Researcher: A glycine, bare of any side chain, lies among the tyrosines and small hydrophobic residues of this site. The target is a DinB-like domain-containing protein from an Armatimonadota bacterium, and the binder is a 64-residue minibinder.

Target: MDATALHAIETTVRQLEACWAGLSAENWDAEPLPNIMSPRQVAEHLCDCYRGGAAALRGEPYEWGTYRLPEGAEPLSTWRAERANAVEAIRGGDPEKAPHVALEYIALHDAYHVGQLCAVRLALDPEWDAYSIYK

Starting binder: SRRFLSLETMRKWYYIFQLLLQFPEDMDDEVDELFEDMDLDEEEREEMEQMIEVFRKHRRRRNQ

Folding the sequences together gives this model.
Amino acid sequence: MDATALHAIETTVRQLEACWAGLSAENWDAEPLPNIMSPRQVAEHLCDCYRGGAAALRGEPYEWGTYRLPEGAEPLSTWRAERANAVEAIRGGDPEKAPHVALEYIALHDAYHVGQLCAVRLALDPEWDAYSIYK
Amino acid sequence: SRRFLSLETMRKWYYIFQLLLQFPEDMDDEVDELFEDMDLDEEEREEMEQMIEVFRKHRRRRNQ
Repeated sequence: MDATALHAIETTVRQLEACWAGLSAENWDAEPLPNIMSPRQVAEHLCDCYRGGAAALRGEPYEWGTYRLPEGAEPLSTWRAERANAVEAIRGGDPEKAPHVALEYIALHDAYHVGQLCAVRLALDPEWDAYSIYK
Repeated sequence: SRRFLSLETMRKWYYIFQLLLQFPEDMDDEVDELFEDMDLDEEEREEMEQMIEVFRKHRRRRNQ
């Protein structure tokens, strides 16, 4: 896998971790901004995209929007596992397709939702340190 | 977005987000110009406008 794509994936994982870090159980499900997903729904949506990317690598169709977090699952641990599965699929996938999938389905898509989660976190808690996504 | 923004749109959004978060001085004219140039449908534009406003409010509060 291209070193630039790997670095981007490693950066967005840290930023997503920071966005979800310390959320209360109530705030995982809060929707403080109209029509914008809760933190739990973002985790679910990202997992859906990771599965779609893996399917694209295999040349298989994927029905977008069908993934659901398992009932009672901890969203953060589930997201970590699903993301790790997608990264492994990229590492073992077709080298002609893998960089595109890594960039579009993981790195850039994660990055969009980092910004979205930051907006959600600040709406819930104006004192949250959004610079924590940088360390 | 709900699903798939184009790569170009996602890159532009990430750049706007970085400008709003990292630069406390007034970059609002550049943000506005970049945002107006984005190829977004009405729903996507409304969502991004909300997020931009959250970051601008946060910046104003921190500058006090």

Modeller: Every structure and outcome here is computed, not measured. Edited residues are always the binder's, and the partners they contact are the target's. Edits carry forward only when a candidate beats the best design so far.

Researcher: Should Arg2 to Tyr, Gln18 to Glu and Leu21 to Met go into affinity maturation?

Modeller: They are optional; predicted binding is about the same, so the start stays. Tyr2 settles against target His45, and Glu18 keeps the hydrogen bond to Tyr134. Met21 trades Tyr131, Ile133 and Tyr134 for Ala130, so gains and losses may cancel.

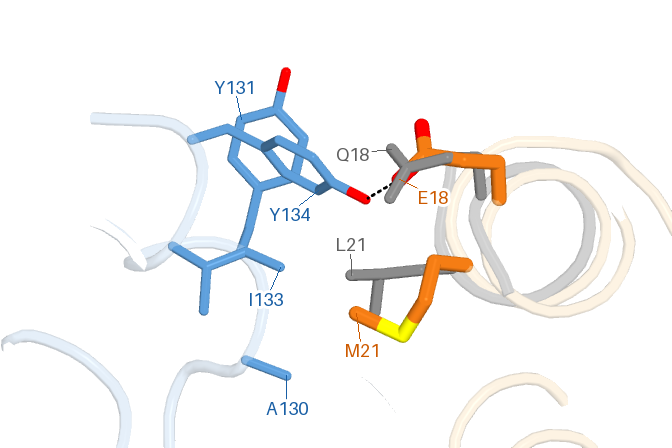
Leu21 to Met and Gln18 to Glu near target Ala130, Tyr131 and Tyr134, with old side chains gray, new ones orange and target residues blue. Throughout, dashed lines are the polar contacts of just the one model drawn; some don't hold up in repeat predictions, and the text doesn't count them.

Researcher: How would Arg2 to Tyr, Trp13 to Phe and Gln22 to Asn change engagement?

Modeller: They strengthen predicted engagement, and all three carry forward. Tyr2, in the opening loop, reaches target Gly65. In helix 1, Phe13 loses tryptophan's hydrogen bond to the Tyr112 backbone but still covers Tyr112 and Gly115, suggesting a smaller ring suffices. Asn22 keeps the bond to Tyr134. No single edit can take the credit.

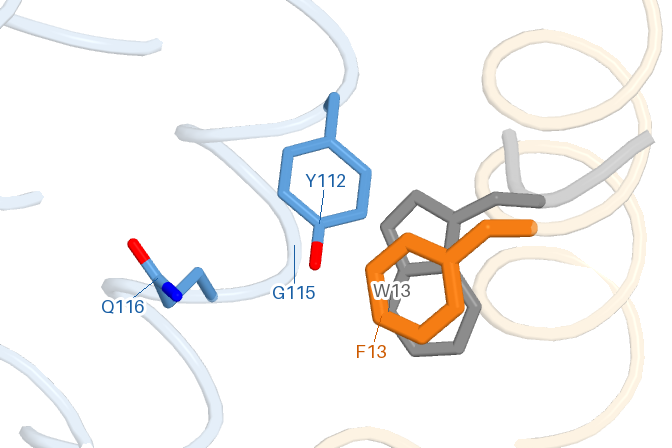
Trp13 to Phe beside target Tyr112, Gly115 and Gln116.

Researcher: Do Phe4 to Tyr, Phe17 to Lys and Leu21 to Ala gain affinity?

Modeller: No, predicted affinity falls sharply. Tyr4 adds a hydrogen bond to target Asp48, but Ala21 loses the backbone bond to Tyr131. Lys17 gives up phenylalanine's packing against Val114, Gly115, Cys118 and Ile133, a nonpolar patch that probably suits a charge poorly.

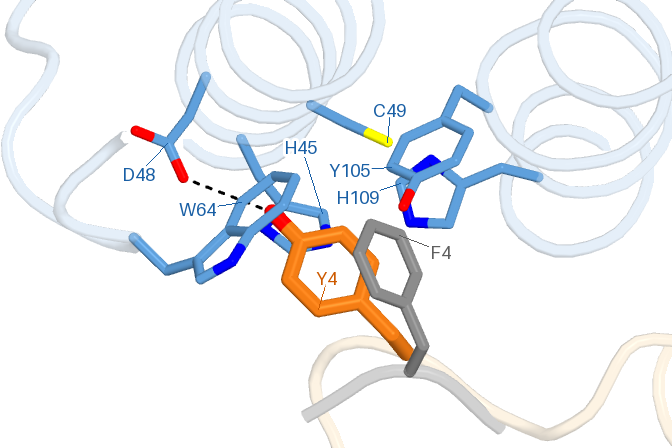
Phe4 to Tyr near target Asp48, Cys49 and Trp64.

Researcher: Up, down or flat: how do Tyr14 to Arg, Glu47 to Arg and Arg62 to Lys affect binding?

Modeller: Down, in the prediction. Arg47 adds contact with target Asn35, but position 14 loses its hydrogen bond to Gln15, and position 62 its bond to Tyr131. Those losses may outweigh the gain.

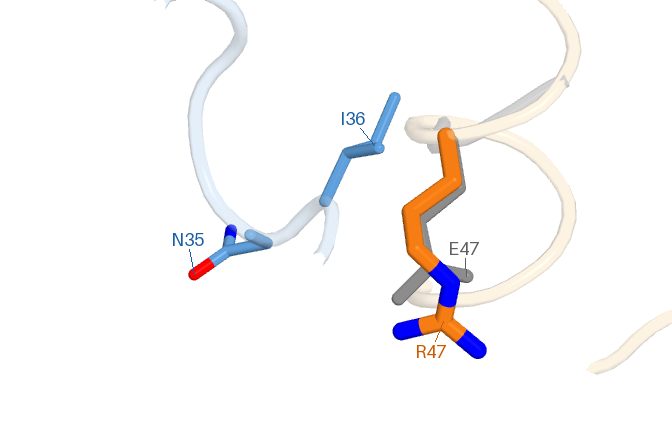
Glu47 to Arg beside target Asn35 and Ile36.

Researcher: After Phe4 to Tyr, Glu47 to Leu and Phe55 to Asn, how does the candidate compare with the best design so far?

Modeller: It is predicted to bind far worse, with a placement too uncertain to read contacts from. Phe55, in helix 3, normally covers target Gly115, Cys118, Ala119 and Leu122, where a small polar amide may be a poor substitute.

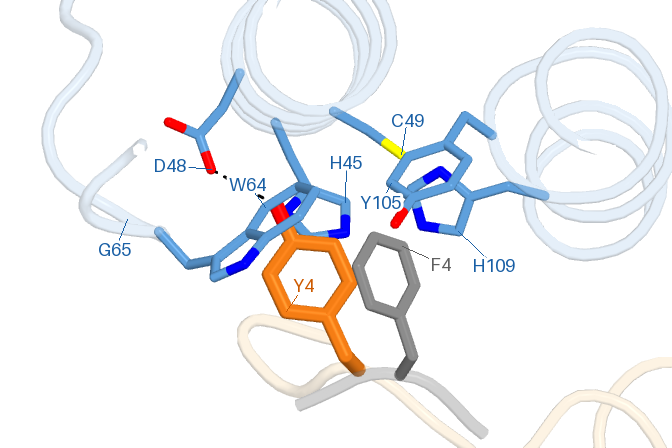
Phe4 to Tyr with target His45, Cys49 and Trp64.

Researcher: With Leu5 to Glu, Glu47 to Leu and Phe55 to Tyr, does binding go down?

Modeller: Yes, predicted binding drops steeply. Leu47 still meets target Ile36, and Tyr55 hydrogen-bonds to the Gly115 backbone. Glu5, however, loses leucine's contact with Tyr112, perhaps because a carboxylate sits poorly against a ring.

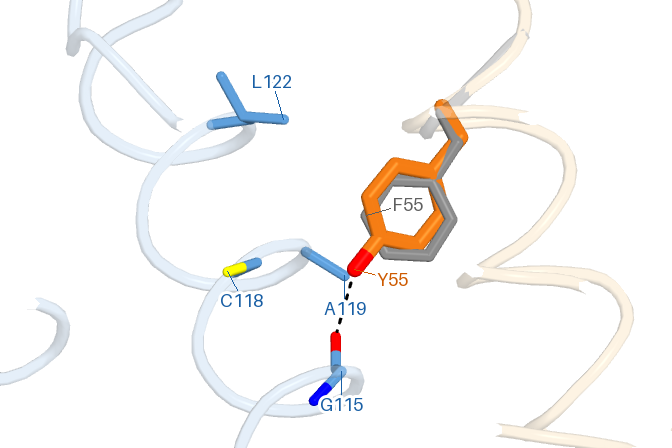
Phe55 to Tyr near target Gly115, Cys118 and Leu122.

Researcher: Should Leu7 to Tyr, Phe13 to Leu and Leu21 to Lys be kept?

Modeller: No; they badly undermine predicted binding. Tyr7 loses target Glu104, Leu13 loses Gly115, and Lys21 exchanges its packing and backbone bond for a hydrogen bond to Tyr134. Thinner nonpolar coverage is a plausible cause.

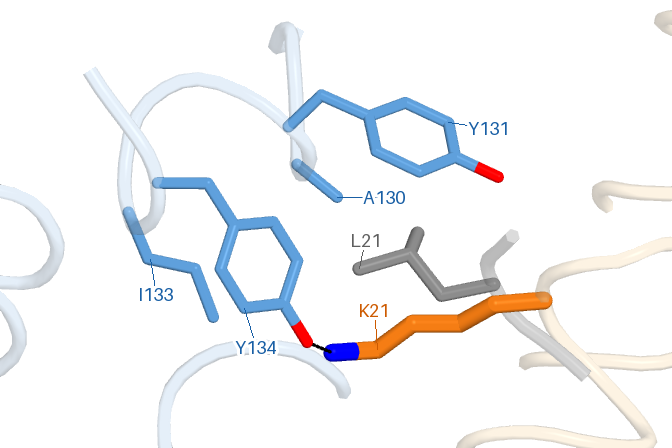
Leu21 to Lys beside target Tyr131 and Tyr134.

Researcher: What do Tyr2 to Phe, Leu21 to Ile and Arg61 to Met do to engagement?

Modeller: They weaken modelled engagement. Phe2 leaves target Gly65, Ile21 keeps Tyr131 but loses Tyr134, and uncharged Met61 cannot keep the salt bridge to Glu127. Any of these could contribute.

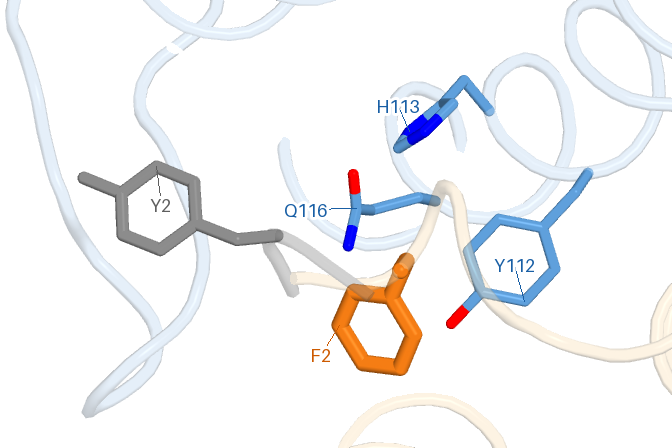
Tyr2 to Phe, with the old binder laid onto the new pose, near target Tyr112, His113 and Gln116.

Researcher: Are Phe4 to Leu, Leu7 to Arg and Phe17 to Leu a gain in affinity?

Modeller: No, computed affinity is much reduced. Arg7 gains a salt bridge to target Glu104, but Leu4 shifts from Cys49 and Trp64 to Glu104 and His109, and Leu17 retains only Gly115. Leucine may be too small to replace these rings.

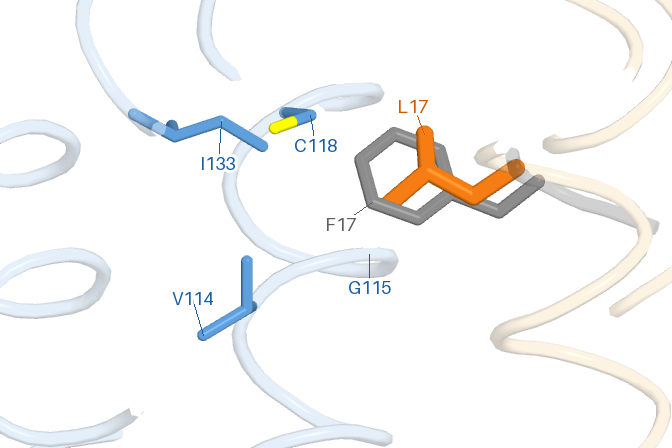
Phe17 to Leu against target Val114, Gly115, Cys118 and Ile133.

Researcher: Up, down or flat for Phe4 to Met, Phe13 to Ile and Glu47 to Tyr?

Modeller: Far down, as predicted. The old residues touch target Cys49, Trp64, Tyr112, Gly115 and Ile36, but this candidate has no reliable pose, so contacts cannot explain the fall.

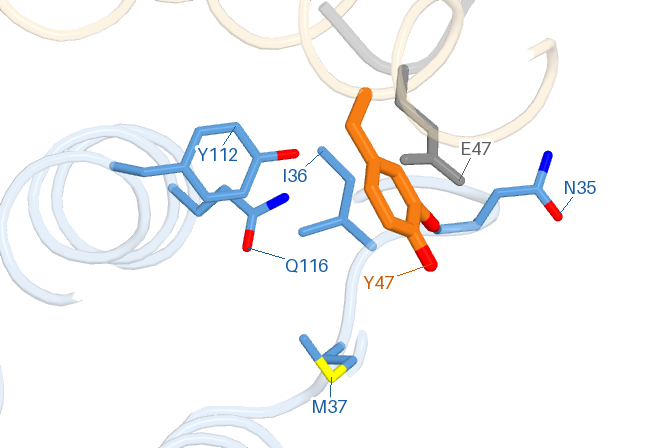
Glu47 to Tyr near target Asn35, Ile36 and Tyr112.

Researcher: Following Leu21 to Phe, Asn22 to Arg and Gln50 to Asn, how does the binder compare?

Modeller: It is expected to bind far worse than the best design so far. Phe21 adds target Ala130, but Arg22 loses the hydrogen bond to Tyr134. Asn50 loses the bond to the Pro34 backbone, perhaps for lack of reach.

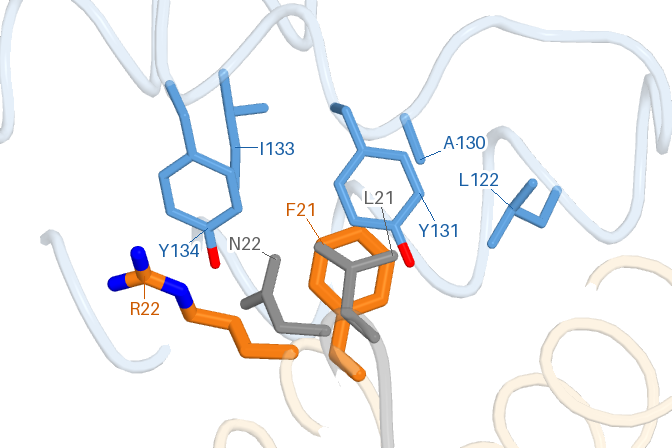
Leu21 to Phe and Asn22 to Arg near target Ala130, Tyr131 and Tyr134.

Researcher: Does binding fall after Arg11 to Lys, Gln18 to Met and Leu21 to Tyr?

Modeller: Yes, modelled binding falls a long way. Lys11 loses target Leu108, and Met18 lacks the amide that bonds to Tyr134. Tyr21 hydrogen-bonds to the backbone of Ala130 and Tyr131, apparently without compensating.

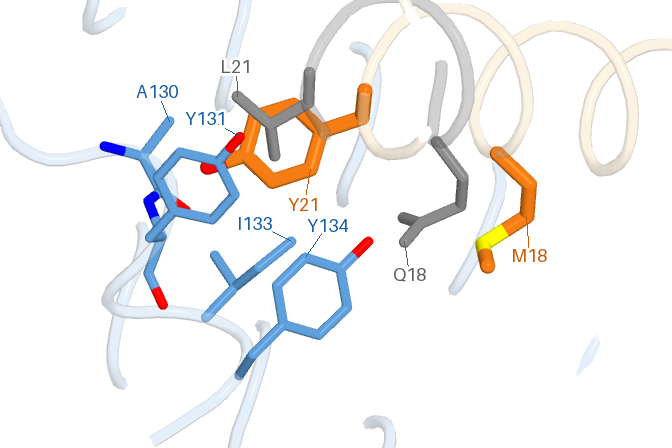
Leu21 to Tyr and Gln18 to Met beside target Ala130, Tyr131 and Tyr134.

Researcher: Should Phe17 to Trp, Met51 to Gln and Phe55 to Leu go forward?

Modeller: No; predicted binding suffers greatly. Gln51 keeps methionine's partners, while Leu55 loses target Gly115 and Leu122. Trp17 bonds to the Tyr112 backbone but leaves Val114, Cys118 and Ile133, suggesting the larger ring fits that patch poorly.

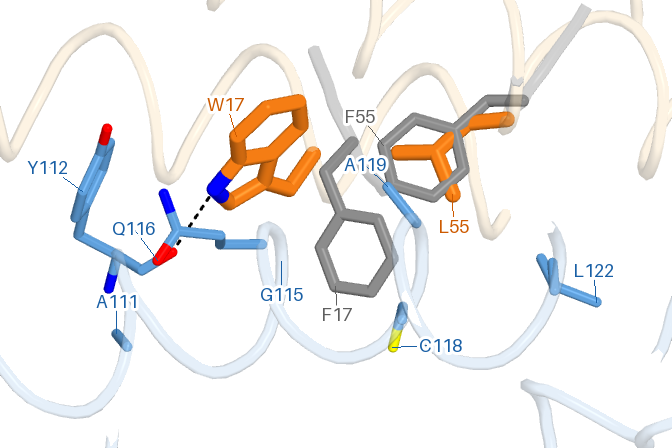
Phe17 to Trp and Phe55 to Leu near target Tyr112, Gly115 and Cys118.

Researcher: How would Phe17 to Val, Leu21 to Ser and Arg62 to Tyr alter engagement?

Modeller: They greatly weaken predicted engagement. Val17 reaches only target Gly115, and Ser21 keeps its backbone bond but sheds its packing; both are probably too small. Tyr62 also loses arginine's hydrogen bond to Tyr131.

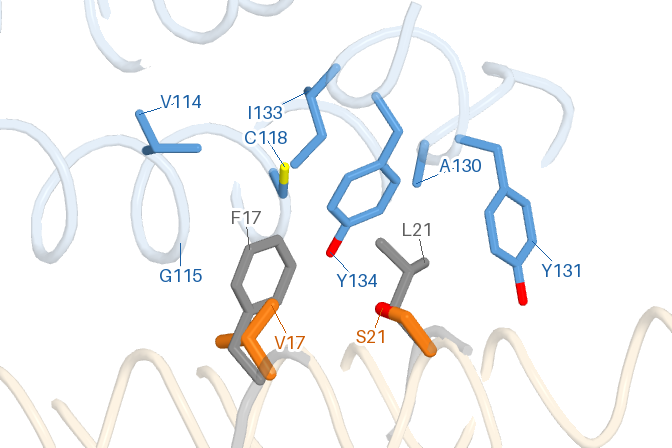
Phe17 to Val and Leu21 to Ser with target Val114, Gly115, Tyr131 and Tyr134.

Researcher: Do Leu7 to Pro, Leu21 to Met and Phe55 to Leu gain affinity?

Modeller: Yes, predicted affinity improves, and all three carry forward. Met21 exchanges target Tyr134 for Ala130, Pro7 only grazes Glu104 and Leu108, and Leu55 keeps just Ala119, which hardly explains a gain. The helices may settle differently: binder Arg11 gains a salt bridge to Glu104, Glu47 reaches Asn35 and Val54 reaches Ala123, although Tyr14 loses its bond to Gln15.

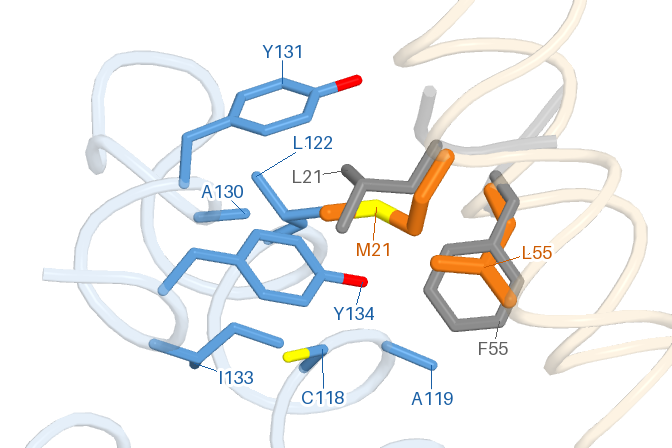
Leu21 to Met and Phe55 to Leu near target Ala119, Ala130 and Tyr131.

Researcher: Up, down or flat with Arg11 to Ile, Asp29 to Glu and Glu53 to Ser?

Modeller: Down, by prediction. Ile11 keeps target Leu108 but loses the Glu104 salt bridge. Positions 29 and 53 have no stable target contact before or after, though indirect effects are possible, so the cause is uncertain.

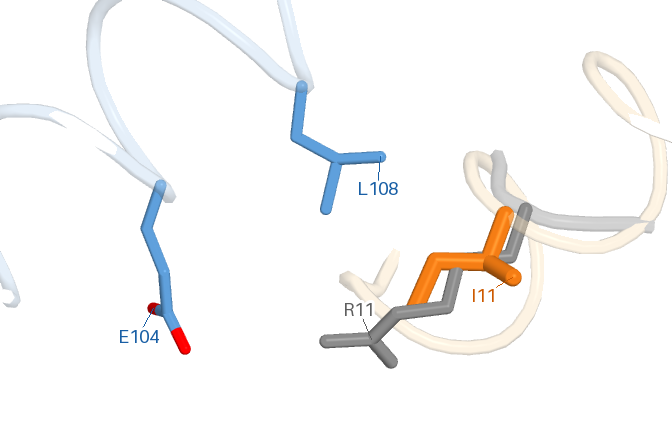
Arg11 to Ile beside target Glu104 and Leu108.

Researcher: With Asn22 to Phe, Leu55 to Met and Arg62 to Tyr, how does the candidate compare?

Modeller: It is predicted to bind far worse than the best design so far. Met55 keeps target Ala119 and Tyr62 adds Asp129, but Phe22 loses the hydrogen bond to Tyr134, which may matter. Binder Arg11 also loses its salt bridge.

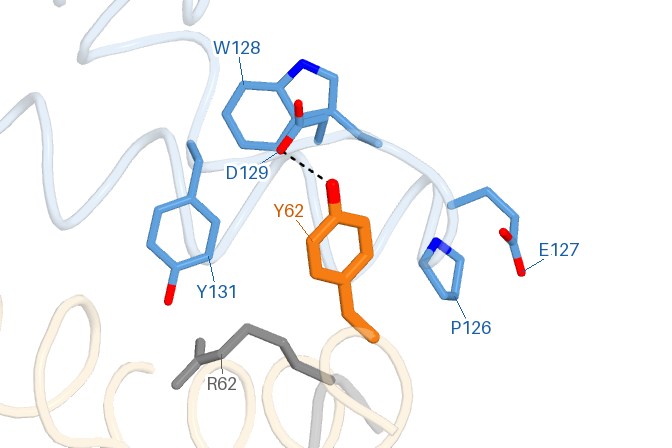
Arg62 to Tyr near target Trp128, Asp129 and Tyr131.

Researcher: After Phe4 to Ile, Arg11 to Ile and Lys57 to Ala, does binding go down?

Modeller: No, predicted binding stays about level, and the edits are not kept. Ile4 loses target Trp64, Ile11 loses the Glu104 salt bridge, and position 57 remains off the interface. Neither lost contact seems essential here.

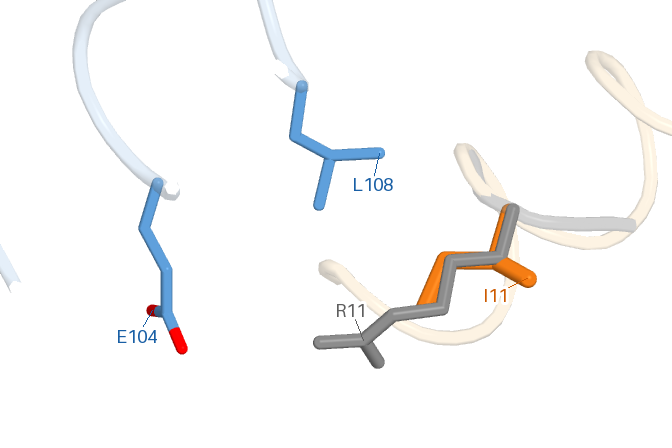
Arg11 to Ile with target Glu104 and Leu108.

Researcher: Which design is best overall?

Modeller: The one combining Arg2 to Tyr, Leu7 to Pro, Trp13 to Phe, Leu21 to Met, Gln22 to Asn and Phe55 to Leu. It is predicted to bind far better than the start, with a confidently modelled interface.

Final binder: SYRFLSPETMRKFYYIFQLLMNFPEDMDDEVDELFEDMDLDEEEREEMEQMIEVLRKHRRRRNQ

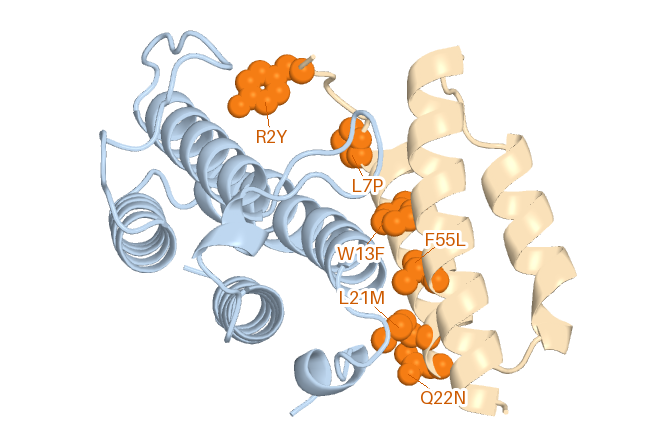
The final complex, with the target pale blue, the binder pale orange and side chains that differ from the start as orange spheres.

Researcher: What does this target want from a binder?

Modeller: Since the edits come in groups, each preference is an inference. The predictions favor nonpolar coverage of the target helix around Gly115, supplied by binder Met10, Phe13 and Phe17 from helix 1, and Met51, Val54 and Leu55 from helix 3. Phenylalanine looks especially suited to position 17, as every candidate replacing it fares far worse.

Near target Tyr131 and Tyr134, they favor methionine or leucine at binder position 21, with hydrogen-bonding side chains such as Gln18 and Asn22. They disfavor small, charged, aromatic or beta-branched residues at 21, nonpolar ones at 18 and 22, and candidates replacing binder Glu47 beside target Ile36. Above all, they argue against trading away central packing for an extra hydrogen bond.